# Redesigning a nanobody against a stress-response A/B barrel protein

The surface this nanobody covered was a strand near the end of the target chain and a helix beside it, a patch that mixed hydrophobic side chains, arginines and accessible backbone. The target was a stress-response A/B barrel domain-containing protein from Rhodospirillales. All structures and outcomes here came from prediction, and none was confirmed by experiment.

Target sequence: MAKINHVVLFGWTAEATEHQKQACAEALAGLKAIIPGLLAYSGGDQNSPEAPGQGIDFGFVMTFTDAAARDAYLPHPDHQRVIREFIAPILRQVQVFDYALTD

Starting nanobody: QVQLQESGGGLVQAGGSLRLSCAASGRTVSKVNLGWFRQAPGKEREFVATVIKTLGFDVYADFVKGRFTLSRDNAKNMVYLQMNSLKPEDTAVYYCGAQPASKWSLDAESFLYWGQGTQVTVSS

Modelled complex:
């Protein structure tokens, strides 16, 4: 079963504070300790000089053991709690791009 | 490649309820987020509520304050907006919109397909 990279890009609302953004980043990183089959997490603020005007402020990559682990993550209660408490209050846009790691 | 048809609008007294329906069809209907916007005369179309499929989560505009609830019937490609405790300020044409599921935004310009709209009128 191929590992899956789950890539997520967020744009925040103009009203989002630095405290809210930091709390969100920490809550997402904390999911690695909780979510079954989540092998790796890397996230950070947008800093590319090539990205002006895209409206993307933060992104992460999660690596899952397989597609089944990735599929179980979406409805997982702790993932949904992070969405409700930390992401949704500051969310303007979100884009998702998943791919399988090849041998 | 998505067609949208709203229904369920009408005239209701303040404090009353309505349930709006959006029937979605087309080849890519499984690949869109559906959402509700509204437009009062002389105003811009404003966000009401939308599904974010990639997050498994629904988002509501602040003015909703728990009065409206999204629900869906995936087998029929239907999204519903249950509107309770209606106020005269809720009077508007309500539109169902569709945007790509892989990229969600609350901005109206991100919605590529729209229905014809259904009128909701709330009398005092």
């Amino acid at each position: 079963m191929a590992k899956i990279n789950h890539v997520v890009l967020f744009g925040w609302t103009a009203e989002a504070t630095e405290h809210q953004k930091q709390a969100c980043a920490e809550a997402l990183a904390g999911l690695k300790a909780i979510i079954p089959g989540l092998l790796a997490y890397s996230g950070g603020d947008q800093n590319s000089p090539e990205a002006p005007g895209q409206g993307i402020d933060f992104g992460f990559v999660m690596t899952f053991t397989d597609a089944a682990a990735r599929d179980a993550y979406l409805p997982h209660p702790d993932h949904q709690r992070v969405i409700r408490e930390f992401i949704a209050p500051i969310l303007r846009q979100v884009q998702v791009f998943d791919y399988a790691l090849t041998d | 490649q998505v067609q949208l048809q709203e229904s369920g609008g009408g005239l209701v007294q303040a404090g009353g309820s309505l349930r709006l329906s959006c029937a979605a069809s087309g080849r890519t209907v499984s690949k869109v987020n559906l959402g509700w916007f509204r437009q009062a005369p002389g105003k811009e179309r404003e966000f009401v509520a939308t599904v974010i499929k990639t997050l498994g989560f629904d988002v509501y505009a602040d003015f909703v304050k728990g009065r409206f609830t999204l629900s869906r019937d995936n087998a029929k490609n239907m999204v519903y907006l249950q509107m309770n405790s209606l106020k005269p300020e809720d009077t508007a044409v309500y539109y169902c919109g569709a945007q790509p599921a892989s990229k969600w935004s609350l901005d109206a310009e991100s919605f590529l397909y729209w229905g014809q709209g259904t009128q909701v009128t709330v009398s005092s």

Positions are numbered sequentially along each chain, without antibody-specific numbering. In the starting model, the binder's CDR2 loop lay mainly against the helix, while CDR3 paired with the strand through backbone hydrogen bonds. Each step was compared with the parent sequence, the best design up to that point.

## Step 1: L to R at position 55, G to S at 56, F to Y at 57, S to A at 102

The binder's L55 rested on target I83 and made a backbone hydrogen bond to Q80, which G56 grazed. F57 covered target I83, R84 and A88, and S102 paired with the backbone of V96. Together, these substitutions gave a much looser predicted binder, with no reliable pose. Putting a charge on hydrophobic I83 may have hurt, but no single cause could be isolated.

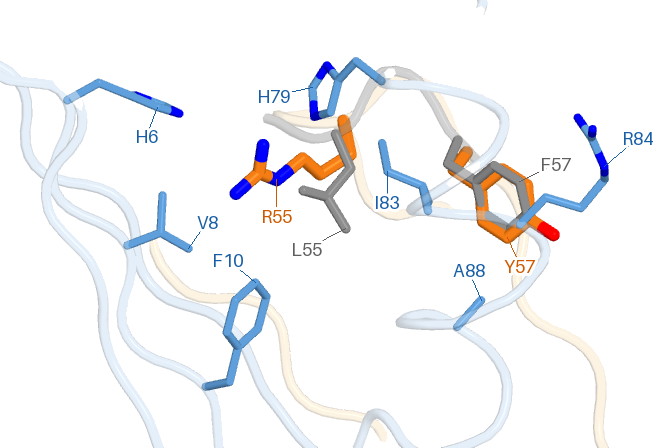
L to R at position 55 and F to Y at 57 near target I83, R84 and A88, with old side chains gray, new ones orange and target residues blue. Here and below, any dashes link polar atoms that lie close in one sampled model; only those that persist from model to model count as bonds in the text.

## Step 2: W to L at position 104, S to N at 105

In CDR3, W104 lay across target L91 through V94 and paired with the V94 backbone, while S105 brushed R92 and Q93. The variant was predicted to bind far worse and could not be placed confidently. Leucine may have been a poor replacement for a flat aromatic ring.

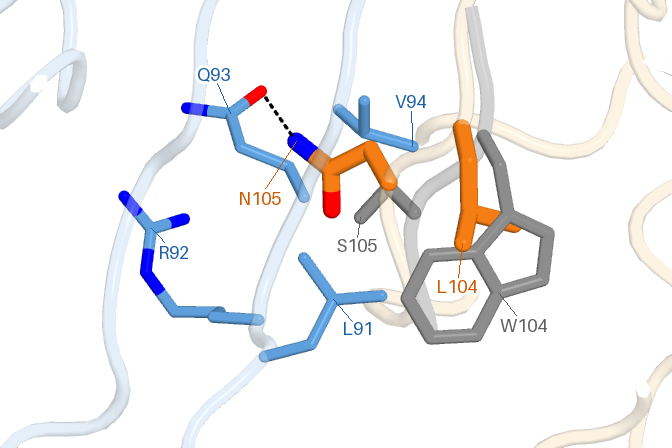
W to L at position 104 and S to N at 105 beside target L91 through V94.

## Step 3: T to I at position 54, L to S at 55, S to P at 105, L to V at 106

The binder's T54 touched target V96, L55 met Q80 and I83, S105 skimmed the strand, and L106 both lay against R92 and paired with its backbone. Predicted binding fell sharply, leaving no trustworthy pose. Serine offers little hydrophobic surface and proline restricts the backbone, so either could have contributed.

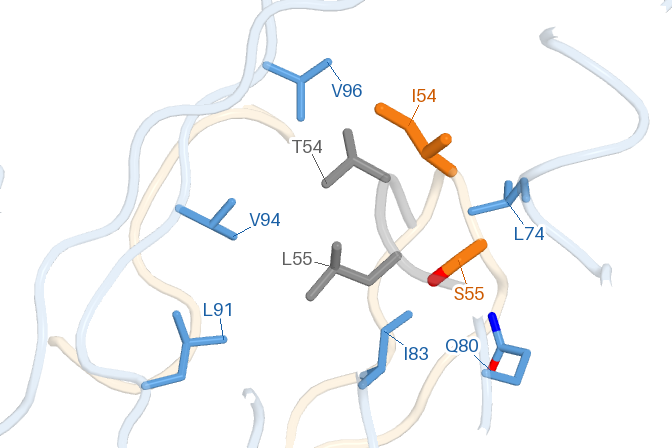
T to I at position 54 and L to S at 55, laid onto the earlier pose near target Q80, I83 and V96.

## Step 4: L to E at position 55, G to K at 56, S to T at 102, L to V at 106

The binder's L55 and G56 faced the target helix at Q80, and S102 and L106 held the strand at V96 and R92. The result was a looser predicted binder, its placement uncertain. Glutamate next to target I83 was one possible cause.

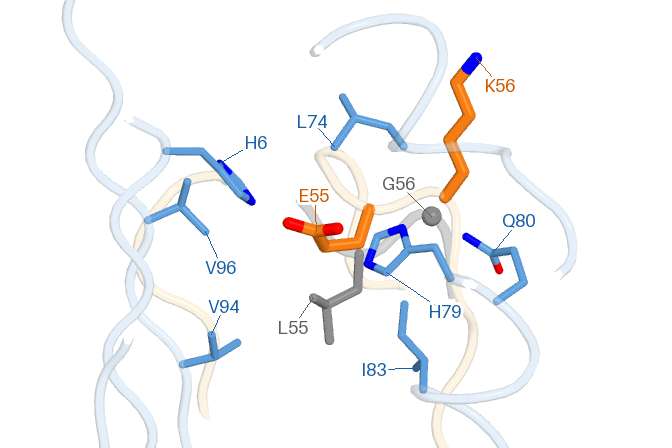
L to E at position 55 and G to K at 56 near target L74, Q80 and I83.

## Step 5: I to V at position 52, F to W at 57, S to I at 102, K to E at 103

In CDR2, I52 grazed target L91 and V94, and F57 covered the helix. In CDR3, S102 bonded to target V96 and K103 leaned on Q95. This variant was predicted to bind far worse. Without a dependable pose, the effects of the larger ring, reversed charge and other changes could not be separated.

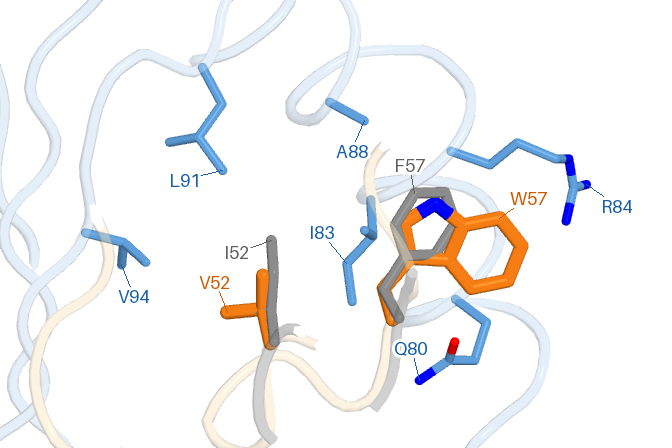
I to V at position 52 and F to W at 57 near target I83, R84, A88 and L91.

## Step 6: L to R at position 106

The binder's L106 met target R92 through both side chain and backbone. With arginine there, predicted binding stayed about level, and the parent sequence was kept. The side-chain packing disappeared but the backbone bond survived, suggesting that the backbone mattered more.

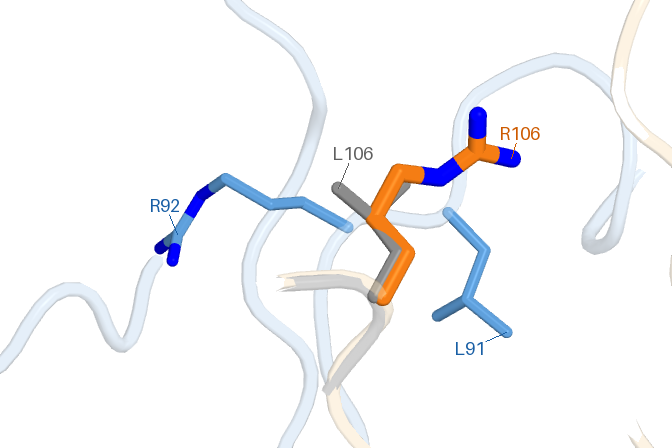
L to R at position 106 beside target L91 and R92.

## Step 7: W to M at position 104, S to H at 105

The binder's W104 spanned target L91 through V94, with S105 at the margin. The pair produced a much looser predicted binder with no convincing pose. As in step 2, losing the ring was a plausible cause, though position 105 had changed both times.

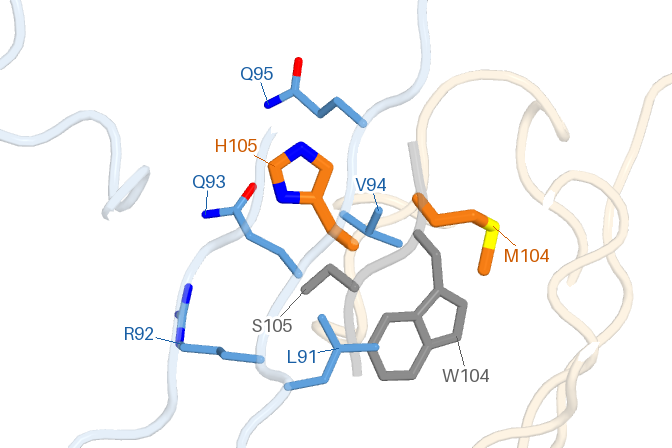
W to M at position 104 and S to H at 105 beside target L91 through Q95.

## Step 8: T to A at position 54

The binder's T54 sat against target V96. The alanine variant was predicted to bind better and became the parent sequence. Alanine kept the contact, so a small nonpolar group probably fitted beside the valine more easily than branched, polar threonine.

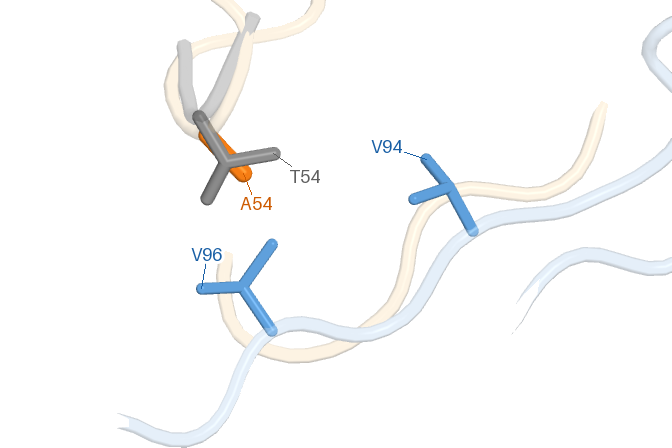
T to A at position 54 near target V94 and V96.

## Step 9: G to L at position 56, K to G at 103

The binder's G56 hardly reached target Q80, while K103 lay along Q95. Predicted binding rose, and both substitutions were carried forward. L56 now nestled against target L74 and P75, whereas G103 only skimmed V94 and Q95. The binder's L55 and W104 stopped packing against V94. The added hydrophobic contact may have outweighed those losses, though neither substitution was tested alone.

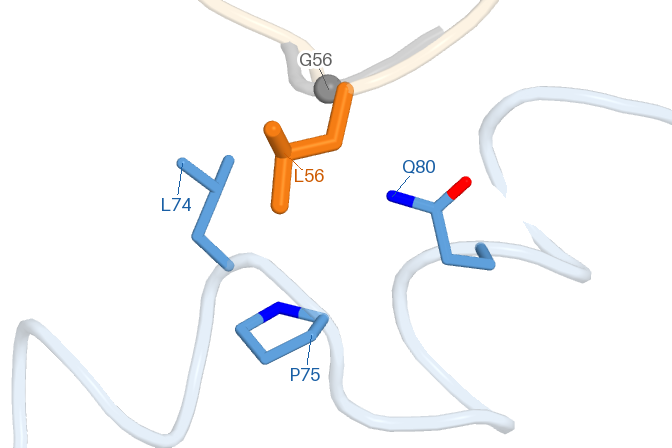
G to L at position 56 near target L74, P75 and Q80.

## Step 10: L to P at position 55, D to G at 107

The binder's L55 engaged target Q80 and I83, and D107 formed a salt bridge with R92. The outcome was a far looser predicted binder whose pose was unresolved. Proline has no backbone NH to donate and glycine has no charge, so both anchors may have suffered.

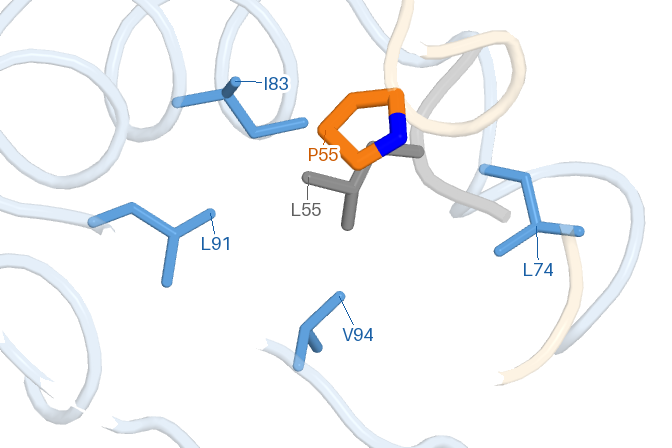
L to P at position 55 near target L74, I83, L91 and V94.

## Step 11: D to I at position 58, S to T at 102, W to F at 104, L to R at 106

The binder's D58 had no lasting target contact. S102, W104 and L106 paired with the backbone of target V96, V94 and R92, and W104 also covered L91 through Q93. The variant was predicted to bind better and became the parent sequence.

All these backbone bonds persisted. F104 settled on target L91 and V94, and R106 lay against R92 while adding a hydrogen bond to the L91 backbone. I58 made no steady contact. The smaller ring may have suited the hydrophobic pair, but credit belonged to the combination, especially since arginine alone had been neutral in step 6.

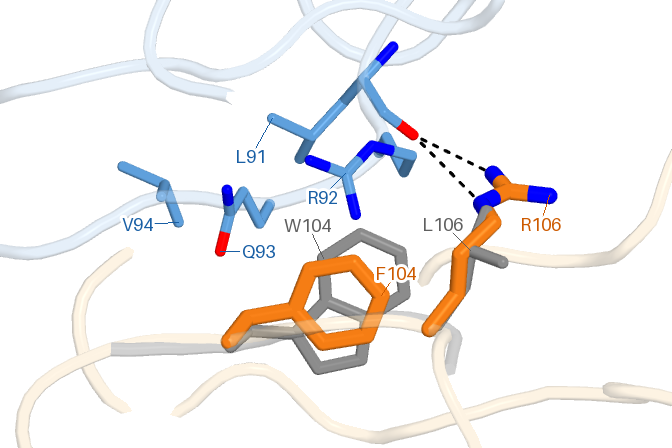
W to F at position 104 and L to R at 106 beside target L91 through V94.

## Step 12: G to R at position 103

The binder's G103 only brushed target V94 and Q95. With arginine, predicted binding dropped. R103 gained contact with Q95, but the binder's R106 lost its packing against target R92, suggesting that a long side chain here unsettled the loop.

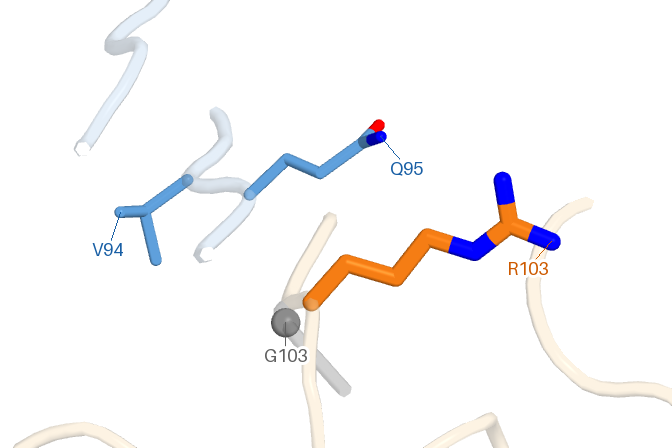
G to R at position 103 near target V94 and Q95.

## Step 13: A to M at position 54

By now, the binder's A54 touched target L74 and V96 only lightly. Methionine made a looser predicted binder. It pressed against V96, but the binder's T102 lost its backbone bond to that same residue. The extra bulk probably interfered with strand pairing.

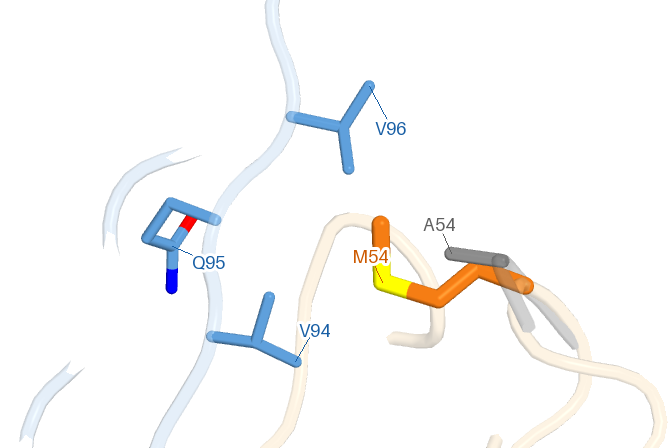
A to M at position 54 near target V94, Q95 and V96.

## Step 14: F to I at position 57

The binder's F57 covered target I83, R84 and A88. The isoleucine variant was predicted to bind worse. I57 reached only I83, and a new contact between binder F104 and target R92 did not compensate. A broad ring apparently spanned this helix better than a compact branched chain.

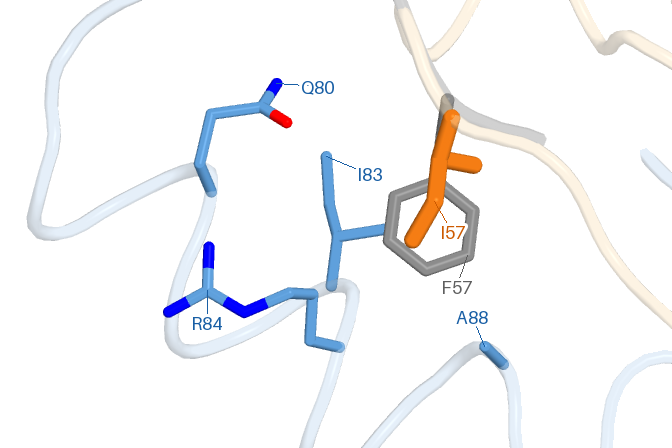
F to I at position 57 near target I83, R84 and A88.

## Step 15: F to I at position 57, G to R at 103

In the parent sequence, F57 spanned the target helix and G103 skimmed the strand. Changing both sent predicted binding far down. I57 again held only target I83, R103 met Q95, and F104 picked up R92 and Q93. The penalties seen separately seemed to accumulate despite the added contacts.

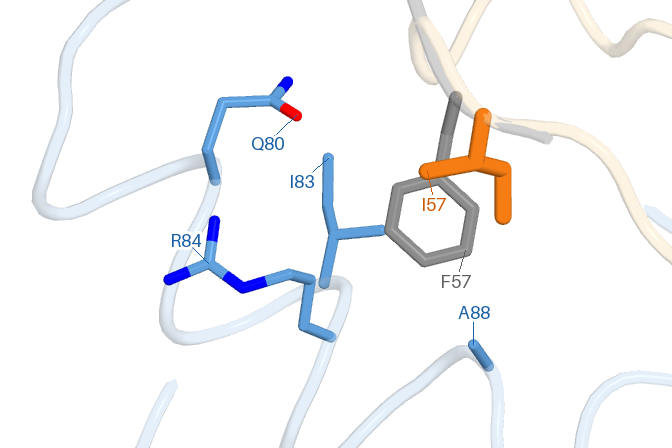
F to I at position 57 in the double variant, near target Q80, I83, R84 and A88.

## Step 16: T to D at position 28, I to V at 52, F to Y at 57, T to S at 102

In CDR1, T28 had no steady target contact. I52 grazed target L91, F57 covered the helix, and T102 bonded to V96. The variant was about as tight a predicted binder as the parent sequence, which was retained. Y57 preserved the ring's contacts, and S102 kept the backbone bond while adding a hydrogen bond to target Q95. Neither D28 nor V52 engaged the target. The main anchors survived, which probably explained the tie.

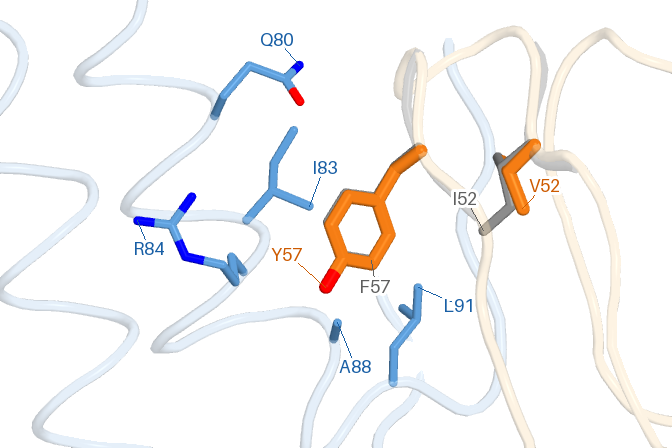
I to V at position 52 and F to Y at 57 near target I83, R84, A88 and L91.

## Step 17: P to L at position 100

In CDR3, P100 made no lasting contact with the target. The leucine variant was predicted to bind about as well and was not adopted. L100 also stayed clear, consistent with a position outside the interface.

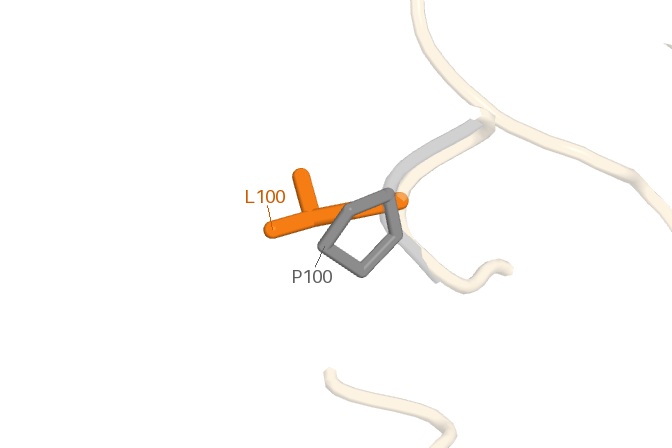
P to L at position 100, with no target residue close enough to be drawn.

## What this target wanted

The best design came from step 11 and included the substitutions from steps 8 and 9. It was predicted to bind far better than the starting nanobody, although confidence in its interface was only moderate.

Final nanobody: QVQLQESGGGLVQAGGSLRLSCAASGRTVSKVNLGWFRQAPGKEREFVATVIKALLFIVYADFVKGRFTLSRDNAKNMVYLQMNSLKPEDTAVYYCGAQPATGFSRDAESFLYWGQGTQVTVSS

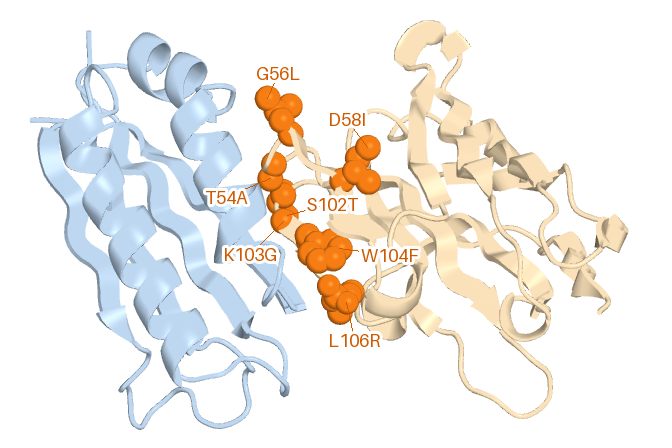
The final complex, with the target pale blue, the binder pale orange and side chains that differ from the start as orange spheres.

Along the target strand, the predictions favored backbone pairing from binder positions 102, 104 and 106 to V96, V94 and R92. Serine or threonine served at 102, an aromatic ring at 104, and leucine or arginine at 106, with D107 supplying a salt bridge to target R92.

On the helix side, they favored hydrophobic cover: binder L55 on target I83, L56 on L74 and P75, and phenylalanine or tyrosine at 57 across I83, R84 and A88. The support for L55, L56, the ring at 104 and D107 came from contacts and combined substitutions, so it was less direct.

The predictions also favored small side chains at binder positions 54 and 103. The changes to avoid were adding bulk there, removing the ring at 57 and, more tentatively, placing polar residues or proline at 55. An extra contact was a poor trade when it cost an existing hold on the strand.